# Nanobody variants against a Roadblock/LAMTOR2 domain

The target was a Roadblock/LAMTOR2 domain-containing protein.

Target sequence: MQETLDALREIPHVISVEFLDKENNNTGLSFQQLSALLNKKSRLTLIGNEGCAVFFENKSSIFLVRTEANVNLGAIDLLIDSLKKRA

Starting nanobody, numbered sequentially along the chain: QVQLVESGGALVQPGGSLRLSCAASGFTVRNYYMRWYRQAPGKEREWVAGINAYTRSTSYEDSVKGRFTISRDDARNTVYLQMNSLKPEDTAVYYCAKIEIVGLFRFKYYWGQGTQVTVSS

Modelled complex:
Amino acid sequence: MQETLDALREIPHVISVEFLDKENNNTGLSFQQLSALLNKKSRLTLIGNEGCAVFFENKSSIFLVRTEANVNLGAIDLLIDSLKKRA
Amino acid sequence: QVQLVESGGALVQPGGSLRLSCAASGFTVRNYYMRWYRQAPGKEREWVAGINAYTRSTSYEDSVKGRFTISRDDARNTVYLQMNSLKPEDTAVYYCAKIEIVGLFRFKYYWGQGTQVTVSS
Repeated sequence: MQETLDALREIPHVISVEFLDKENNNTGLSFQQLSALLNKKSRLTLIGNEGCAVFFENKSSIFLVRTEANVNLGAIDLLIDSLKKRA
Repeated sequence: QVQLVESGGALVQPGGSLRLSCAASGFTVRNYYMRWYRQAPGKEREWVAGINAYTRSTSYEDSVKGRFTISRDDARNTVYLQMNSLKPEDTAVYYCAKIEIVGLFRFKYYWGQGTQVTVSS
């Protein structure tokens, strides 16, 4: 887990990789809204003009990767998928 | 008040080395995502290297990987960029940046004034 989180942080244009607090997070979406959007999906990727946000669930926790616009999303996807294989 | 002061830029020959410094005040560099960017004449500012908050995890743009090293001295509140094997295409103004997260994927950048690096025969 921690090795994969550190690898995500090393991808060019990744700004942060964070665990989302169930009671208070700085996303504008509640934990329940995020959990519902992630239902049966490996990840949720939001793409905007200024950057991207990638949410993924692992062991009942939700994580957020924040990036600038020119990130390699494929590299992020590969690392997140490796977590699923290790679980 | 946030202040970033870059220094160490110079005129050097191809193959040479330089060490850039970014002295920070008004915040603790260990607590923030710190980046080096560069801007060549007539081009957009591009990301070069980054060092993450609290850890020493680093990342690099492909064209500088293996030649440039970003580091942090927490005691001096300073970020460095060691540049080796310099090439003419490395010629640019180099900027240090503090990144503040202000939204889901919105960021506020605090910039220094930049330091000129020129690589020429």

All structures and binding changes described here were predicted computationally, and none was measured.

## The CDR3 loop

With F105->M and R106->Y in place, the target was predicted to be engaged better than by the starting design. M105 kept the phenylalanine's contacts with target L46, G48, G51 and C52 but lost A53, while Y106 lay against target E50, which the arginine had only grazed. Closer packing there, or methionine's flexibility, may have helped. This variant became the parent, the design on which further swaps were made.

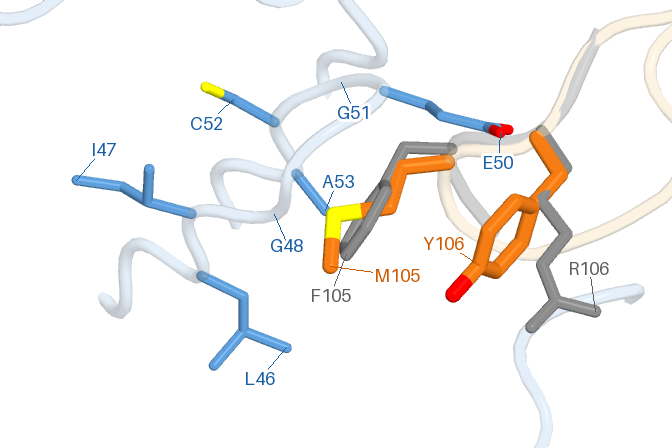
F105->M and R106->Y near target L46, E50 and C52, with old side chains gray, new ones orange and target residues blue. The close-ups each come from a single predicted structure, whose polar contacts are dashed; the discussion ignores those that don't recur across predictions.

Modeling suggested that I101->N with L104->H greatly loosened binding relative to the parent. I101 had touched target I15 and R66, and L104 had sat against target T27, A53, F55 and L64. The variant could not be placed reliably, plausibly because polar side chains suited this largely hydrophobic surface poorly.

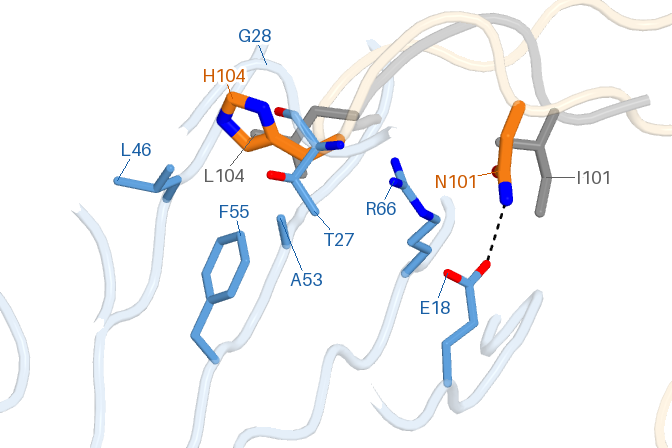
L104->H and I101->N near target T27, A53, F55 and R66.

When I101->K, G103->N and M105->T were introduced, predicted binding was sharply weakened, and no dependable complex emerged. In the parent, the G103 backbone hydrogen-bonded to target R66, which I101 also touched. Lysine may have repelled that arginine, asparagine may have strained the loop, and threonine offered less reach than methionine.

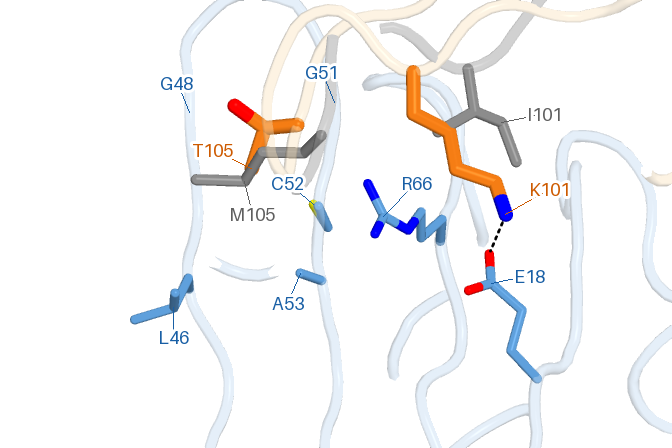
M105->T and I101->K near target L46, C52 and R66.

The pair I101->L and Y106->F was evaluated, and the prediction was strongly unfavorable. Both swaps were conservative, yet the binding geometry became uncertain. Isoleucine's branching against target I15 and R66, or the tyrosine hydroxyl near target E50, could have mattered, but the contacts did not explain so large a loss.

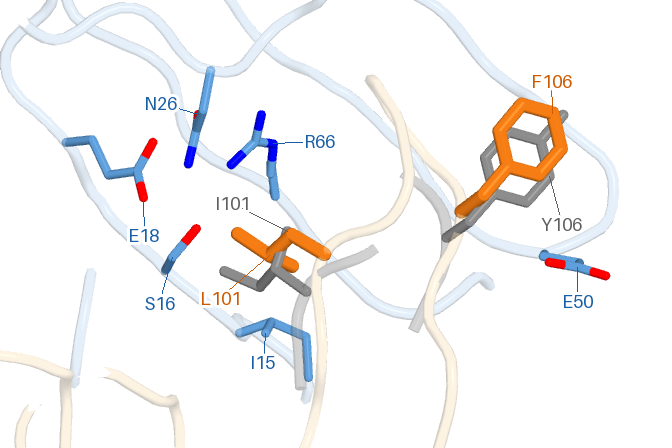
I101->L and Y106->F near target I15, E50 and R66.

## CDR1, CDR2 and CDR3 around target I15

With Y33->W and S57->Q in place, modeled engagement was worse than the parent's. W33 still touched target I15 but lacked the tyrosine's hydrogen bond to the target V14 backbone. Q57 made fuller contact with target D6 and R9 than serine had, so the lost bond or the bulkier ring may have outweighed that gain.

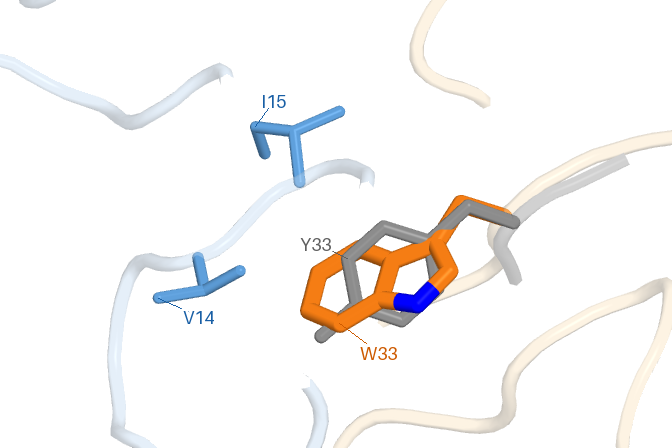
Y33->W beside target V14 and I15.

The model indicated that I99->E with M105->T loosened binding severely, leaving no credible bound arrangement. Glutamate put a charge where I99 had met hydrophobic target I15, and threonine shortened the side chain that had stretched along target L46, G48, G51 and C52. Either could have been responsible.

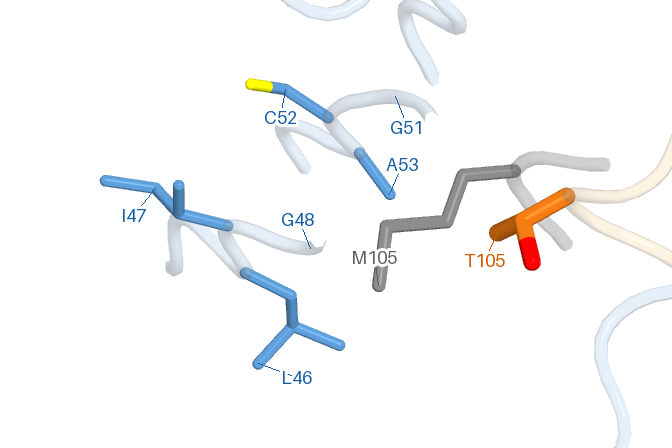
M105->T laid onto the parent's pose, near target L46, G48, G51 and C52.

When Y33->K, Y106->L and Y109->R were introduced, predicted binding improved. K33 preserved the bond to the target V14 backbone and the contact with I15, and L106 stayed against target E50. R109 replaced a hydrogen bond to target E68 with a salt bridge, a plausible but not isolated source of the gain. Binder F107 also reached E68, while binder Y37 lost its bond to it and M105 left target G48. This variant became the parent.

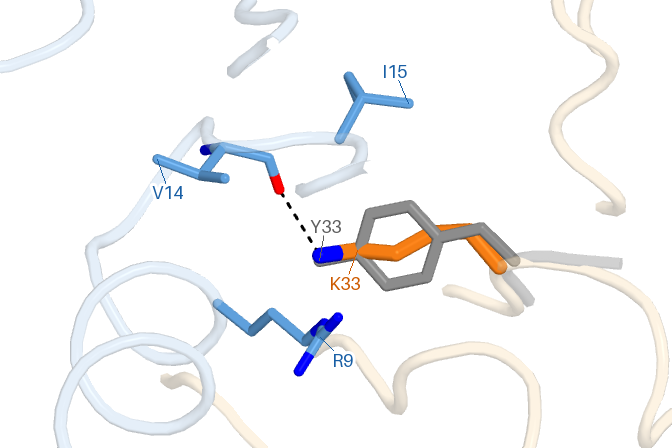
Y33->K beside target R9, V14 and I15.

K33->V and N52->L were assessed together, and the predicted effect was favorable. Hydrogen bonds to the target backbone at V14 and R9 were lost, as was binder I99's contact with target I15. However, V33 stayed on I15, and L52 lay against both R9 and I15. Nonpolar cover around that isoleucine appeared to be worth more than the polar bonds, and both swaps were carried forward.

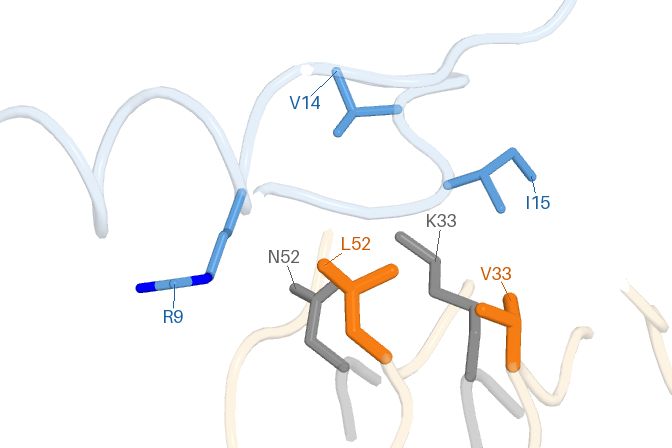
N52->L and K33->V beside target R9, V14 and I15.

With S59->F and I99->T in place, the target was expected to be engaged far less well, and the nanobody's position was unresolved. S59 had rested against target E10, whereas I99 by now only skimmed target I15. Crowding from a large ring near E10 was one possible cause, although threonine could also have unsettled the base of CDR3.

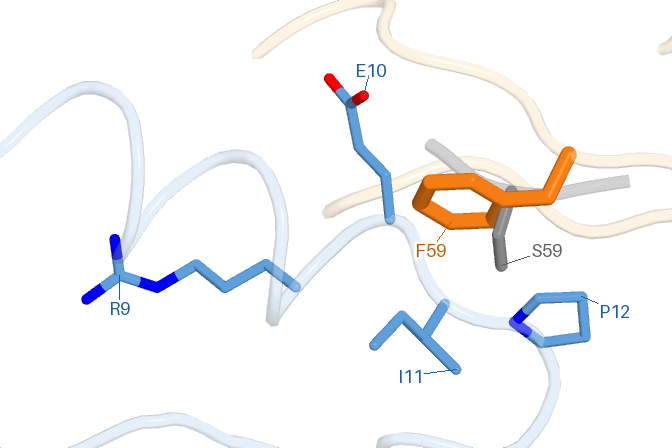
S59->F beside target R9, E10, I11 and P12.

## The CDR3 tip and the target strands

The modeled complex suggested that L52->V with L104->I loosened binding. V52 kept target R9 but no longer reached I15. I104 retained the backbone bond to target R66 and contact with T27 and F55, but lost A53 and L64. Contacts shifted elsewhere too, but both beta-branched replacements seemed to lack leucine's reach.

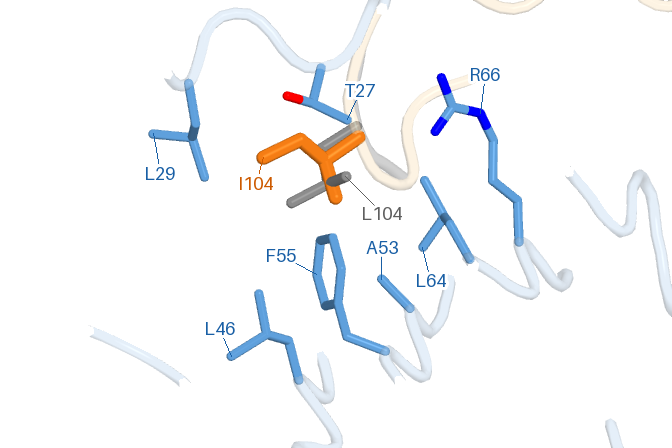
L104->I among target T27, A53, F55 and L64.

When I101->S, G103->D and M105->E were introduced, computed binding fell steeply, with no trustworthy placement. Serine removed most of the side chain facing target I15, and aspartate replaced the flexible glycine bonded to target R66. Glutamate brought a charge to the uncharged target patch around L46, I47 and C52, where burying it would probably be costly.

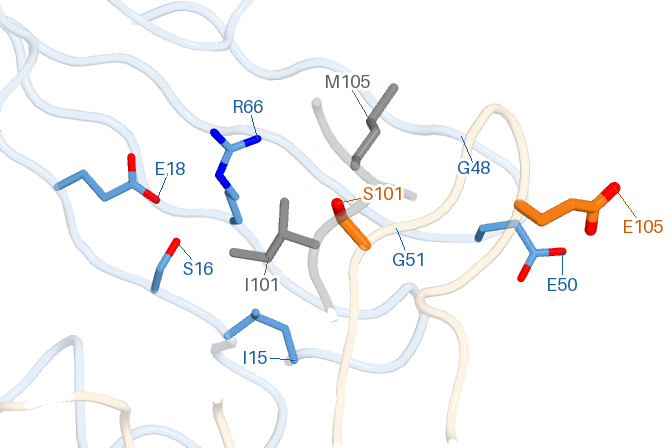
M105->E and I101->S laid onto the parent's pose, near target I15, G48, E50 and R66.

For I101->D with L104->M, the predicted effect was strongly unfavorable, and the new contacts could not be established. Aspartate might in principle have paired with target R66, but was a poor substitute for isoleucine against target I15. Methionine stayed hydrophobic, though it may have fitted differently against target F55 and L64.

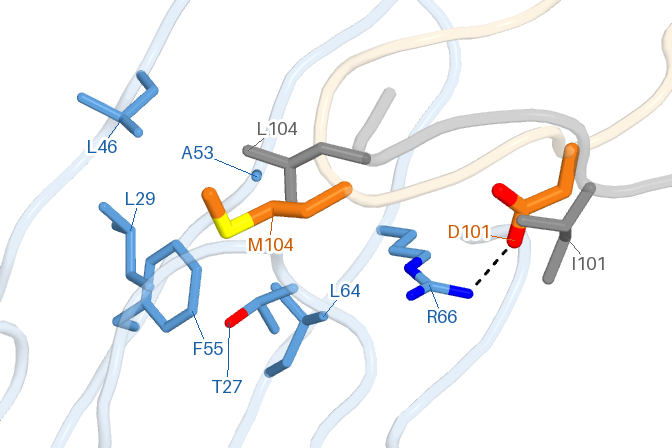
L104->M and I101->D near target F55, L64 and R66.

With L104->W, M105->S and F107->Y in place, predicted engagement was far poorer, and no binding mode was well supported. Tryptophan may have overfilled the leucine site, and serine offered little to target L46 and I47. Tyrosine added a hydroxyl to a ring that had been lodged among target I15, R66, T67 and E68.

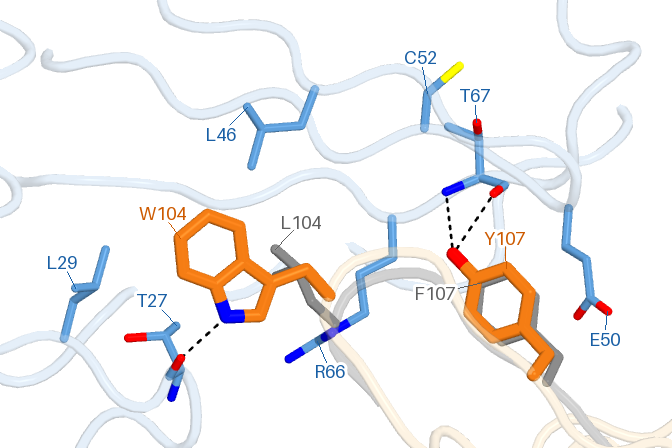
L104->W and F107->Y near target T27, L46, R66 and T67.

## CDR1 and CDR2 opposite target E68 and R9

Modeling suggested that R35->Y with S57->N left binding essentially unchanged. Y35 exchanged the salt bridge to target E68 for a hydrogen bond and packing against E68 and I15. N57 kept target R9 and added a hydrogen bond to target E10, while binder F107 lost E68. Gains and losses apparently balanced, and the parent was retained.

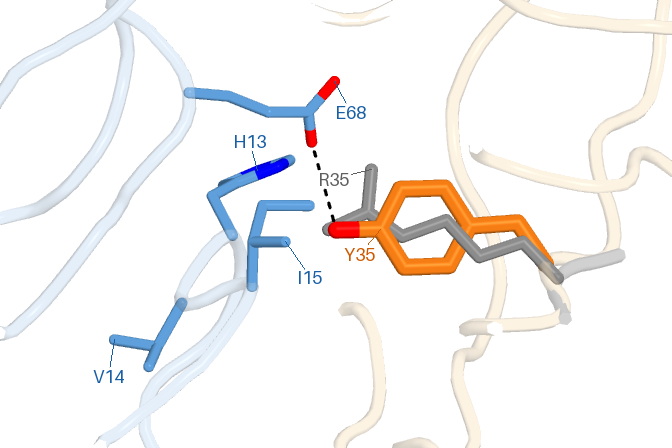
R35->Y beside target H13, V14, I15 and E68.

When R35->I and S57->T were introduced, predicted binding weakened. T57 touched target R9 as serine had, but I35 lost the salt bridge and scarcely reached target I15 or E68. Although binder Y37 regained its bond to E68, comparison with the tyrosine variant suggested that position 35 needed a polar link of its own to that glutamate.

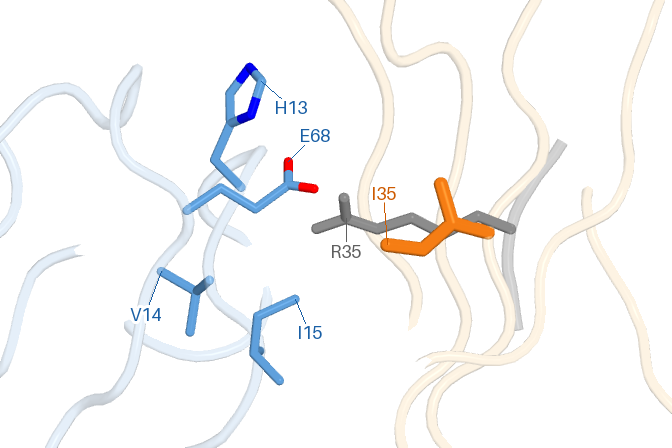
R35->I beside target H13, V14, I15 and E68.

## The CDR3 tip and its flanks

T55->G, V102->L and L104->V were evaluated together, and the computed effect was strongly unfavorable. Binder positions 55 and 102 had no persistent target contact before or after. V104, like I104 earlier, lost target A53 and L64, while binder L106 and F107 slipped off target E50 and E68, respectively. An underfilled leucine site was the simplest reading, though altered loop shapes remained possible.

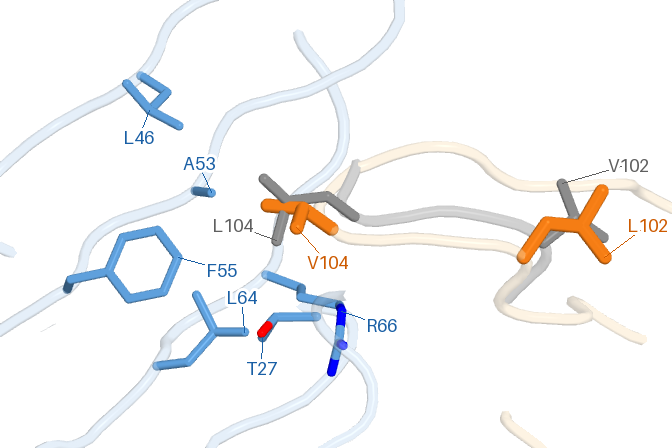
L104->V and V102->L, with target T27, A53, F55 and L64.

With V33->I and L106->R in place, modeled engagement was far worse. I33 still touched target I15, but binder L52 no longer did. R106 made only marginal contact with target E50 despite their opposite charges, as in the starting design. These modest losses, accompanied by gains at binder R35 and M105, did not fully explain the drop.

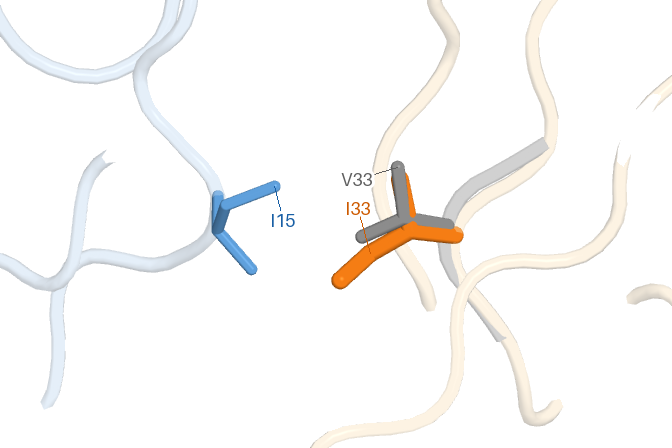
V33->I beside target I15.

The model indicated that F107->D with R109->Y greatly loosened binding, and it settled on no reliable complex. Tyrosine could not keep the salt bridge to target E68, but earlier parents had tolerated it. Aspartate was therefore the likelier cause, since it removed the ring from target I15, R66 and T67 and brought a like charge toward E68.

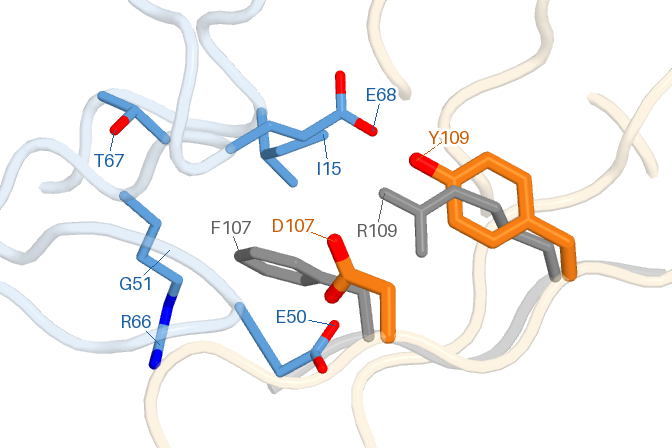
F107->D and R109->Y laid onto the parent's pose, near target I15, R66, T67 and E68.

## The whole interface

The best design carried Y33->V, N52->L, F105->M, R106->L and Y109->R. It was predicted to bind far better than the starting design, with moderate confidence in the modeled interface.

Final sequence: QVQLVESGGALVQPGGSLRLSCAASGFTVRNYVMRWYRQAPGKEREWVAGILAYTRSTSYEDSVKGRFTISRDDARNTVYLQMNSLKPEDTAVYYCAKIEIVGLMLFKRYWGQGTQVTVSS

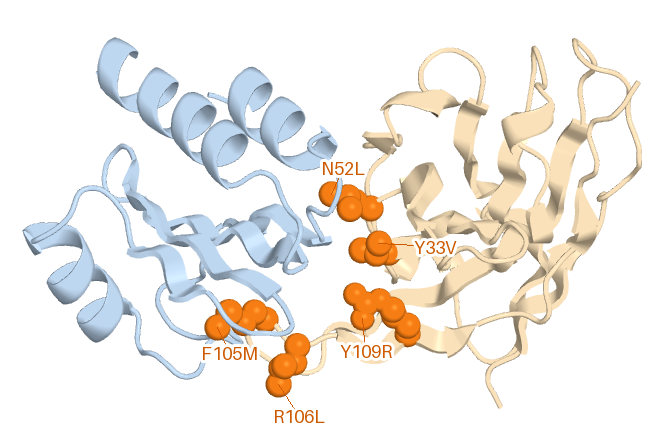
The final complex, with the target pale blue, the binder pale orange and side chains that differ from the start as orange spheres.

The predictions favored a largely hydrophobic CDR3, with I101 and F107 against target I15 and R66, and backbone hydrogen bonds from G103 and L104 to R66. They preferred leucine at binder position 104, reaching target A53, F55 and L64, methionine at 105 along the target stretch from L46 to C52, and an uncharged residue such as leucine at 106 against target E50. Outside CDR3, they favored nonpolar V33 and L52 around target I15. Target E68 was served by arginines at binder positions 35 and 109, with tyrosine a possible alternative at 35.

Predicted binding suffered in variants that replaced I101 or L104, even conservatively, put polar or charged residues at binder positions 99, 103, 105 or 107, placed a bulky ring at 59, or left 35 unable to bond to target E68. Because every variant combined swaps, these preferences for individual positions remained inferences.